Mutations at the interface between a minibinder and a lactococcin 972 family bacteriocin

The target is a lactococcin 972 family bacteriocin from Streptomyces; the sequence shown may be one domain of it. Bacteriocins are antibacterial proteins or peptides made by bacteria.

Target sequence: MVAINIDGSSPVRPLTVKDVGGGTWSYGTTLSGTTKTCYSNYIHQSKEHSATAKMADYSKKVTEVAGVWANAKVGASPGSTCYTYWATY

The binder is a minibinder of 92 residues, and it begins as this sequence.

Starting design: SIKKKKIIILIILKIIVNTIRKILYKIQAYLDEQNPPPAAKEPPSKKELKKIKKQEKKNKKINKKLSKIAKPLMILNKIDKIITIKLTILLA

In silico complex, binder last:
Amino acid sequence: MVAINIDGSSPVRPLTVKDVGGGTWSYGTTLSGTTKTCYSNYIHQSKEHSATAKMADYSKKVTEVAGVWANAKVGASPGSTCYTYWATY
Amino acid sequence: SIKKKKIIILIILKIIVNTIRKILYKIQAYLDEQNPPPAAKEPPSKKELKKIKKQEKKNKKINKKLSKIAKPLMILNKIDKIITIKLTILLA
């Protein structure tokens, strides 16, 4: 899943989607002028899996069962670096 | 009337402020496009860690520029809110 900010504060950014580890991974950032959002979304149809979004002092890891999207996002200042991860178990 | 002149001045200021905000948002979008997040499997391999560190260094330079744009955008957003409140009062 891609989070696109359409409130008029920032432009739409191209979606990054990859097939990794047998699943589908969508990750990136969105900017709303004063806030950056870091997101990581991963789905695997046959394995337990997780998505992680990490930025500044914030980290969120979402673990889901097979067939359910793991959607993780965190927000911080636009000067922060976003890190995104996926995993299967 | 004086009230009518105040309304016209506030509308012109709102247009100017929003034109500047739009330009700054376009610059942010351009910079953010060049600034993809480091991305890896968890836990990252040694090779992936090296790529993350290289990307982190590049992103730090761009993120510094993004921070410098965010400050005037915060001020302009506050100015736009003040103009909107004044217009609402005058048009009530």

In the modelled complex, the binder uses two long helices and a short strand between them. The strand, P38 to K41, lies along the target's strand from Y83 to W86 and pairs with it backbone to backbone. Just before it, P37 packs on the target's Y27, G28, C82 and T84; just after it, E42 reaches the target's T52 and K61. On helix 1, Y25 and Q28 meet the target's G33, and D32 forms a salt bridge with the target's R13. On helix 2, E56 bonds to the target's Y83, N63 bonds to the target's K36, S80 and T81, and L66, A70, L73 and M74 pack on loop residues such as P78, G33 and T34.

Every structure here, and every gain, loss or absence of change, is a computed estimate and not a laboratory measurement. Each candidate is compared with the best design so far, and replaces it only if predicted to bind better.

What does Q34N do, near the end of helix 1, where one amide side chain replaces a slightly longer one? Predicted binding is improved, and Q34N is carried forward. Neither Q34 nor N34 holds a steady contact with the target, so the contacts do not explain the gain.

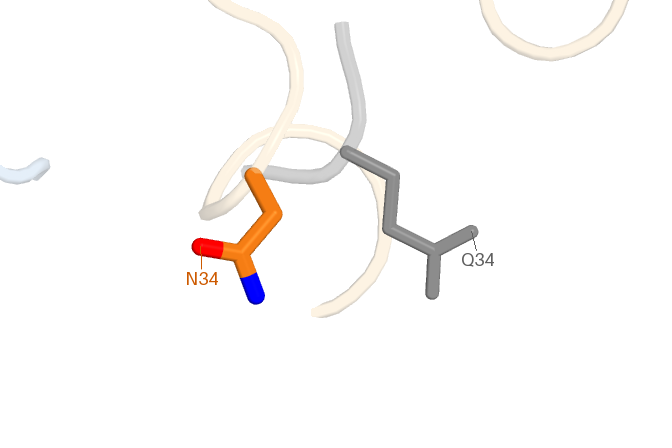
Close-up of Q34N, with the old side chain in gray and the new one in orange; no target residue is close enough to be drawn in blue. Only one of the repeated predictions is pictured each time, with dashes for its possible hydrogen bonds; a bond that most other predictions lack is treated as absent in the text.

In the middle of the binder's strand, how does A40Q compare, putting a long polar side chain where there was a small one? It comes out far behind in the prediction, so A40 stays. Q40 keeps the backbone pairing with the target's T84 and W86 and the packing on Y85, and even adds a hydrogen bond to Y85. Elsewhere, though, P38 loses a backbone bond to T84, E42 its bond to T52, and N63 its bond to K36. The larger side chain possibly disturbs its surroundings, at a cost one new bond does not repay.

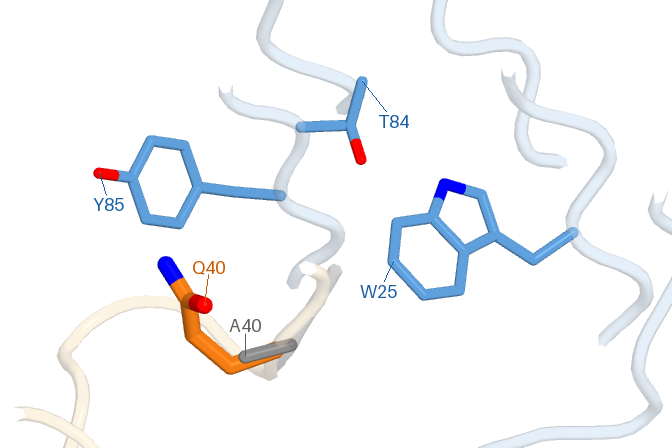
Close-up of A40Q, with the target's W25, T84 and Y85.

Can a charged residue stand in for a greasy one on helix 2, as in L73K? The mutation is predicted to impair binding, and L73 is kept. The leucine packs on the target's G33; the lysine makes only a marginal contact with the target's L31. The whole pose shifts as well, and packing by Y25, D32 and L66 is lost. A likely reason is that a positive charge is a poor substitute for a hydrophobic side chain here.

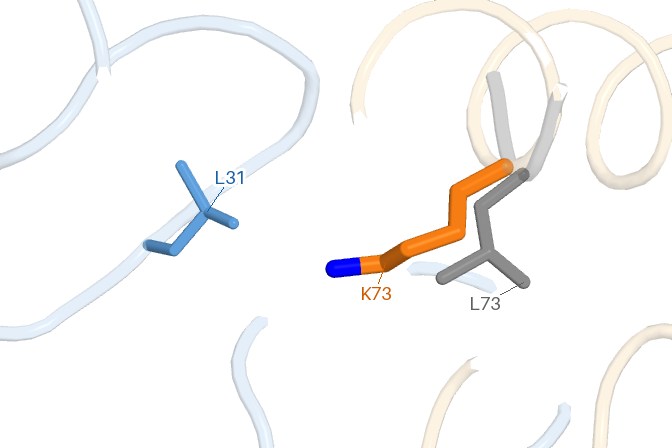
Close-up of L73K, the old binder laid onto the new pose, with the target's L31.

Also on helix 2, what follows from N59D, which adds a negative charge with almost no change in size? This candidate is predicted to be worse than the best design so far, which stands. N59 only grazes the target's T81, while D59 bonds to it and packs on it, and Y25 gains packing on the target's G8. More contacts come with a poorer prediction, and nothing in them explains why.

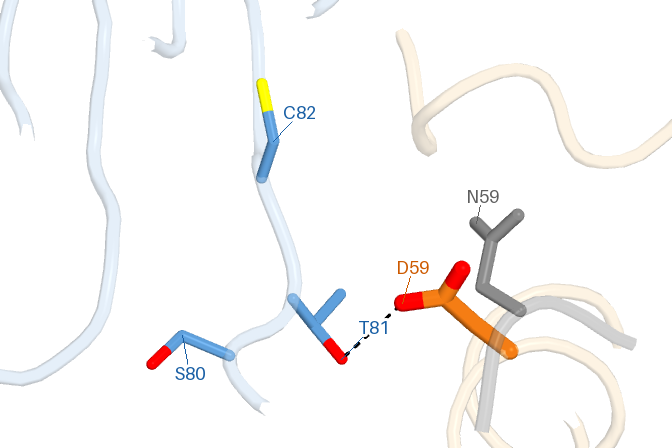
Close-up of N59D, with the target's S80, T81 and C82.

One helical turn further on, does N63V, which trades a polar side chain for a hydrophobic one, help? Predicted binding is reduced, so N63 remains. The asparagine bonds to the target's K36 and T81 and to the backbone of S80, and packs on G79. Valine only brushes G79 and T81. L66 and M74 also lose packing, although D32 gains a salt bridge with K36. The simplest inference is that valine cannot replace the asparagine's side-chain hydrogen bonds.

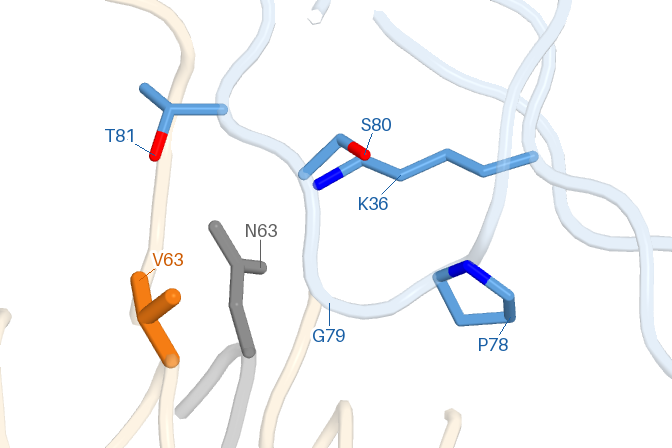
Close-up of N63V, with the target's K36, P78, G79, S80 and T81.

In the loop just after the binder's strand, is E42P acceptable? It is predicted to be strongly damaging, and E42 is retained. The glutamate bonds to the target's T52, packs on Y85 and pairs through its backbone with W86. With proline, the model does not settle on a reliable arrangement, so its contacts cannot be compared with confidence. Proline has no acidic side chain and limits how the backbone can pair, and either could contribute.

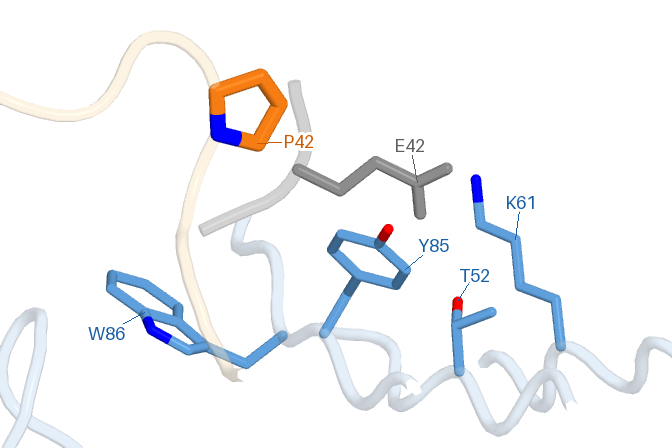
Close-up of E42P, the variant laid onto the earlier design's pose, with the target's T52, K61, Y85 and W86.

What if the proline goes into the strand itself, as A39P? This, too, is predicted to impair binding, and A39 stays. Residue 39 packs on the target's W25 and Y27 before and after. The losses are next door, where P38 gives up its backbone pairing with T84 and its packing on T81. Proline's rigid ring probably fits poorly in a strand that has to pair with the target.

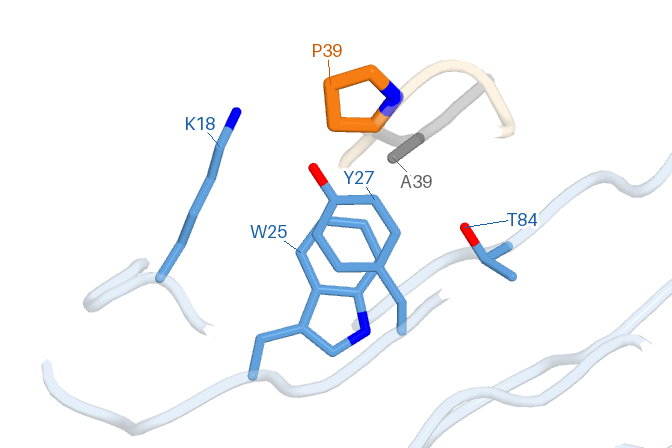
Close-up of A39P, with the target's K18, W25, Y27 and T84.

Returning to position 63, how does N63E fare, with a side chain that is longer and negatively charged? Predicted binding is essentially unchanged, so the best design so far is not replaced. E63 forms a salt bridge with the target's K36, bonds to T81, and packs on G79, S80 and T81. Glutamate is still polar and can still engage K36 and T81, which plausibly makes it easier to accept than valine.

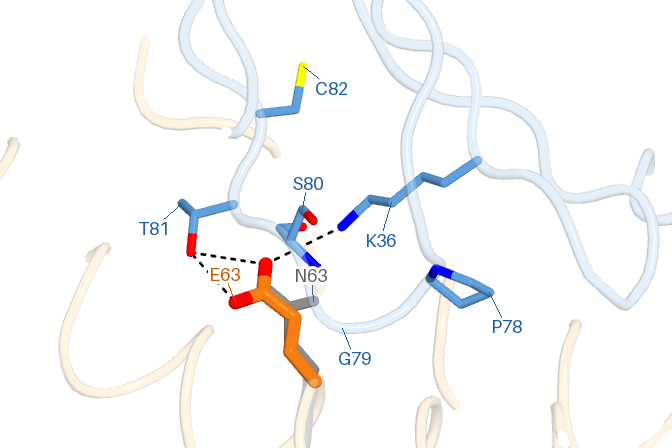
Close-up of N63E, with the target's K36, P78, G79, S80, T81 and C82.

Since residue 39 faces two aromatic residues, does a larger hydrophobic side chain do better there, as in A39L? The candidate lands far behind in the prediction, and alanine is kept. Leucine packs on the same two target residues, W25 and Y27. Meanwhile P38 loses a backbone bond to T84, and N63 exchanges its bonds to K36 and S80 for one to the backbone of G79. Perhaps there is little room for bulk beside W25 and Y27.

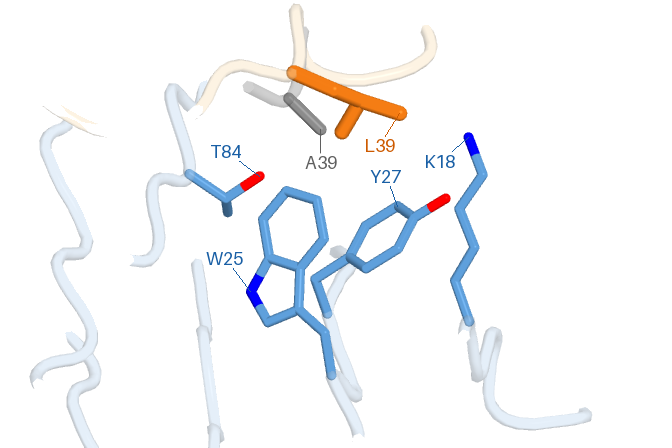
Close-up of A39L, with the target's K18, W25, Y27 and T84.

On helix 2, can an aromatic ring take over from leucine, as in L66F? It is predicted to be highly damaging, and L66 stays. Both side chains pack on the target's L31 and P78, so the listed contacts do not account for the drop. Phenylalanine is bulkier than leucine, and a poor fit is possible, but the contacts do not show one.

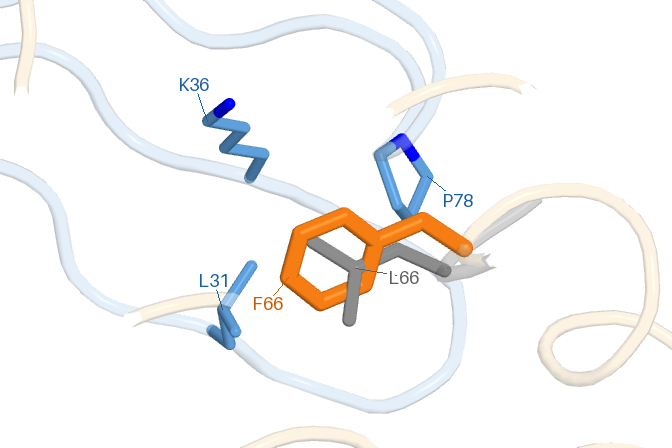
Close-up of L66F, with the target's L31, K36 and P78.

What becomes of position 42 under E42D, which keeps the negative charge on a shorter side chain? The mutation is predicted to be tolerated, with no real change, so E42 remains by default. D42 still packs on the target's Y85 and pairs through its backbone with W86, but the bond to T52 is gone. That bond therefore seems dispensable, while an acidic residue that preserves the backbone pairing appears to suffice.

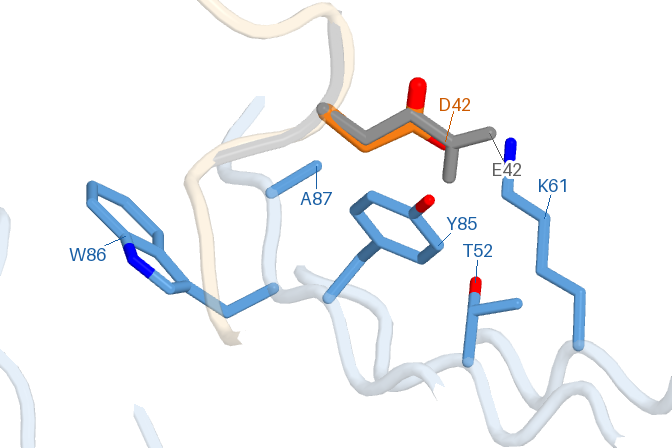
Close-up of E42D, with the target's T52, K61, Y85, W86 and A87.

Near the end of the helix 2 contact surface, does M74Y matter? Predicted binding barely moves, and the methionine is kept. M74 packs on the target's T34, whereas Y74 touches it only lightly; N59 gains packing on T81. The weaker contact with T34 carries no visible penalty, which suggests that this spot contributes little.

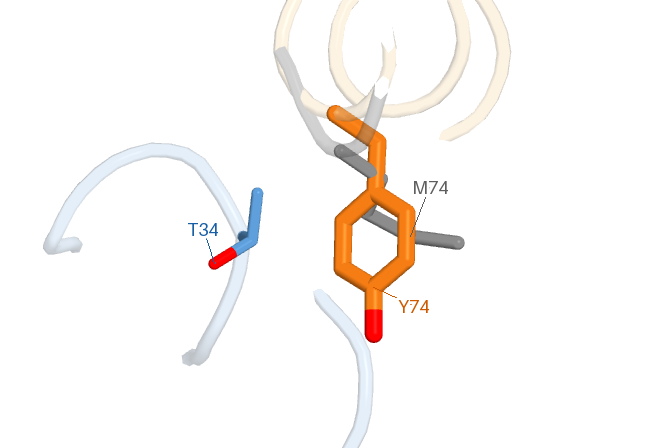
Close-up of M74Y, with the target's T34.

At the start of the binder's strand, what does P38I bring, with a flexible hydrophobic side chain in place of a rigid ring? The candidate comes out ahead in the prediction, and P38I joins Q34N in the best design so far. I38 keeps its backbone pairing with the target's T84 and its packing on Y83, and adds backbone pairing with C82. D32 also gains a salt bridge with K36, and Q28 packs on P78. There are losses too: I52 no longer packs on Y83, P37 leaves G28, and N63 gives up its bond to K36. A reasonable inference is that isoleucine, a residue well suited to strands, pairs here more easily than proline.

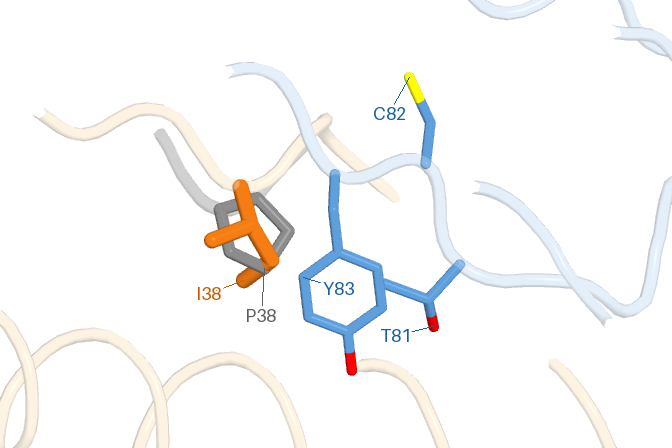
Close-up of P38I, with the target's T81, C82 and Y83.

At the other end of that strand, is lysine's length and charge needed, or will K41S do? The prediction is level with the best design so far, which is left as it is. Lysine and serine both pack on the target's W86, and I38 gains packing on T81. Lysine's positive charge does not seem to be essential here.

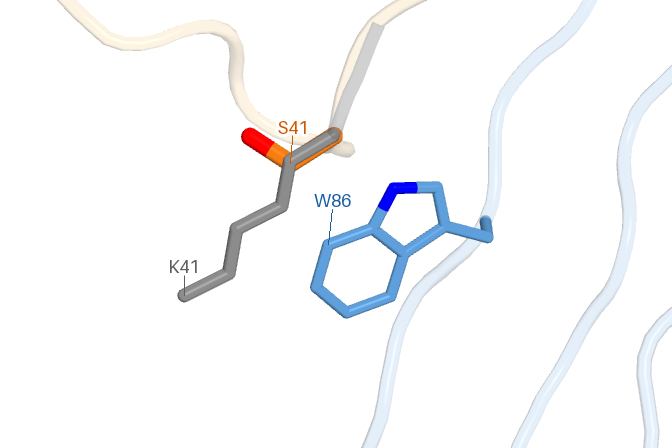
Close-up of K41S, with the target's W86.

What does S67D change, adding a negative charge on helix 2? Nothing appreciable: predicted binding stays about the same, and S67 is kept. Both side chains make only slight contact with the target's G79, which fits a position at the margin of the interface.

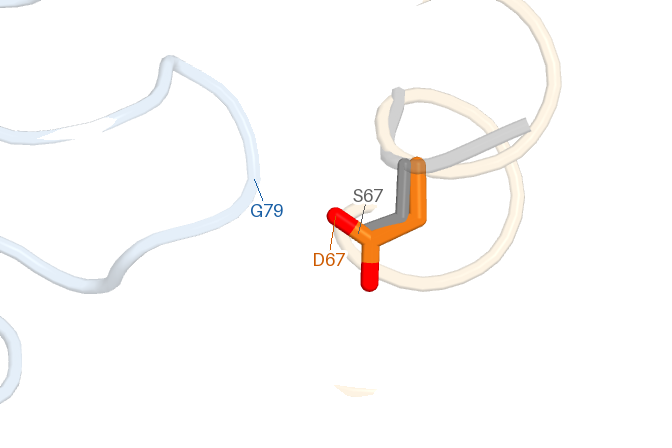
Close-up of S67D, with the target's G79.

Toward the end of helix 1, does E33A, which removes an acidic side chain, cost anything? It is predicted to be neutral, and E33 stays. The backbone of E33 bonds to the target's R13, and A33 has no steady contact with the target. Neither that bond nor the glutamate's charge appears to be needed.

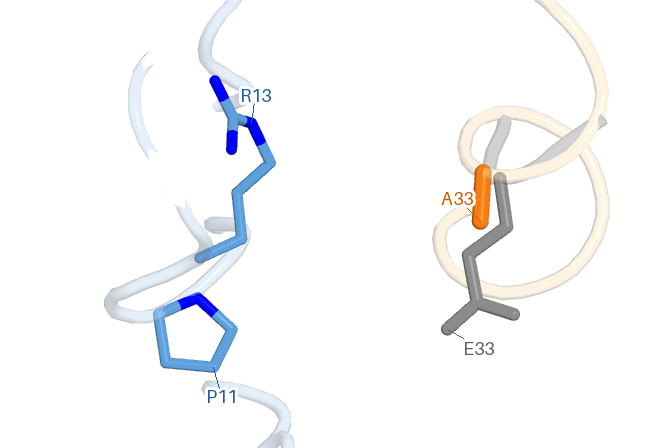
Close-up of E33A, with the target's P11 and R13.

Finally, with I38 now in place, how does N63D compare, a near match in size that brings a negative charge? Predicted binding is unchanged, and N63 remains. Both residues pack on the target's G79 and S80 and bond to T81, and N59 gains packing on T81. The matching contacts fit the level result.

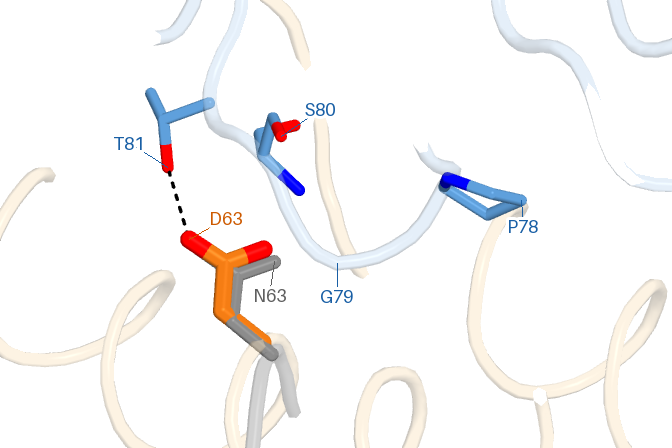
Close-up of N63D, with the target's P78, G79, S80 and T81.

The overall best is therefore the starting design with Q34N and P38I, each of which improved the prediction when added alone. Together they give a design predicted to bind far better than the start.

Final design: SIKKKKIIILIILKIIVNTIRKILYKIQAYLDENNPPIAAKEPPSKKELKKIKKQEKKNKKINKKLSKIAKPLMILNKIDKIITIKLTILLA

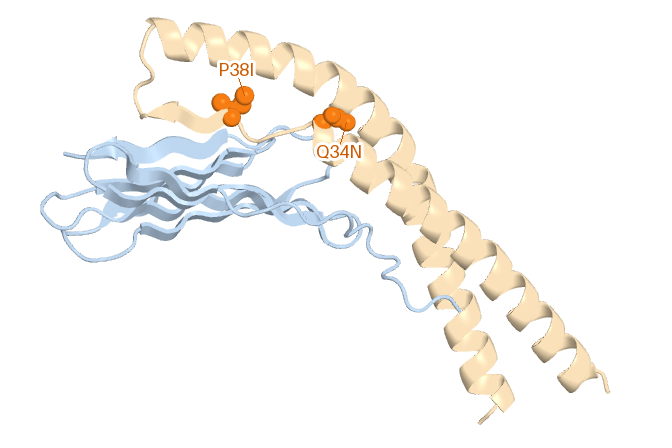
The whole final complex, with the target in pale blue, the binder in pale orange, and the side chains that differ from the start as orange spheres.

What, then, does this target want from a binder? Above all, the predictions favor a strand that pairs cleanly with the target's edge from C82 to W86. Position 38 does better with isoleucine than with proline. Positions 39 and 40 favor alanine: proline or leucine at 39 and glutamine at 40 all score worse, even though they keep the direct contacts. Position 41 accepts lysine or serine against W86. Position 42 favors an acidic residue, glutamate or aspartate, and proline should be avoided there.

On helix 2, position 63 needs a polar side chain that can bond to T81; asparagine, aspartate and glutamate are all predicted to serve, and valine is not. Leucine is favored at 66 over phenylalanine and at 73 over lysine, though each rests on a single comparison. Asparagine is favored over aspartate at 59, for reasons the contacts do not reveal. Positions 67 and 74 look permissive.

On helix 1, D32 forms salt bridges with R13 and K36 in the final model, and Y25 and Q28 sit against the loop around G33, but none of these three was varied, so their importance is only suggested. Position 33 tolerates alanine. Asparagine is favored at 34, without a contact to say why. The broader lesson is that an added contact is no guarantee of a better prediction: A40Q and N59D both gain a bond to the target and still fall behind.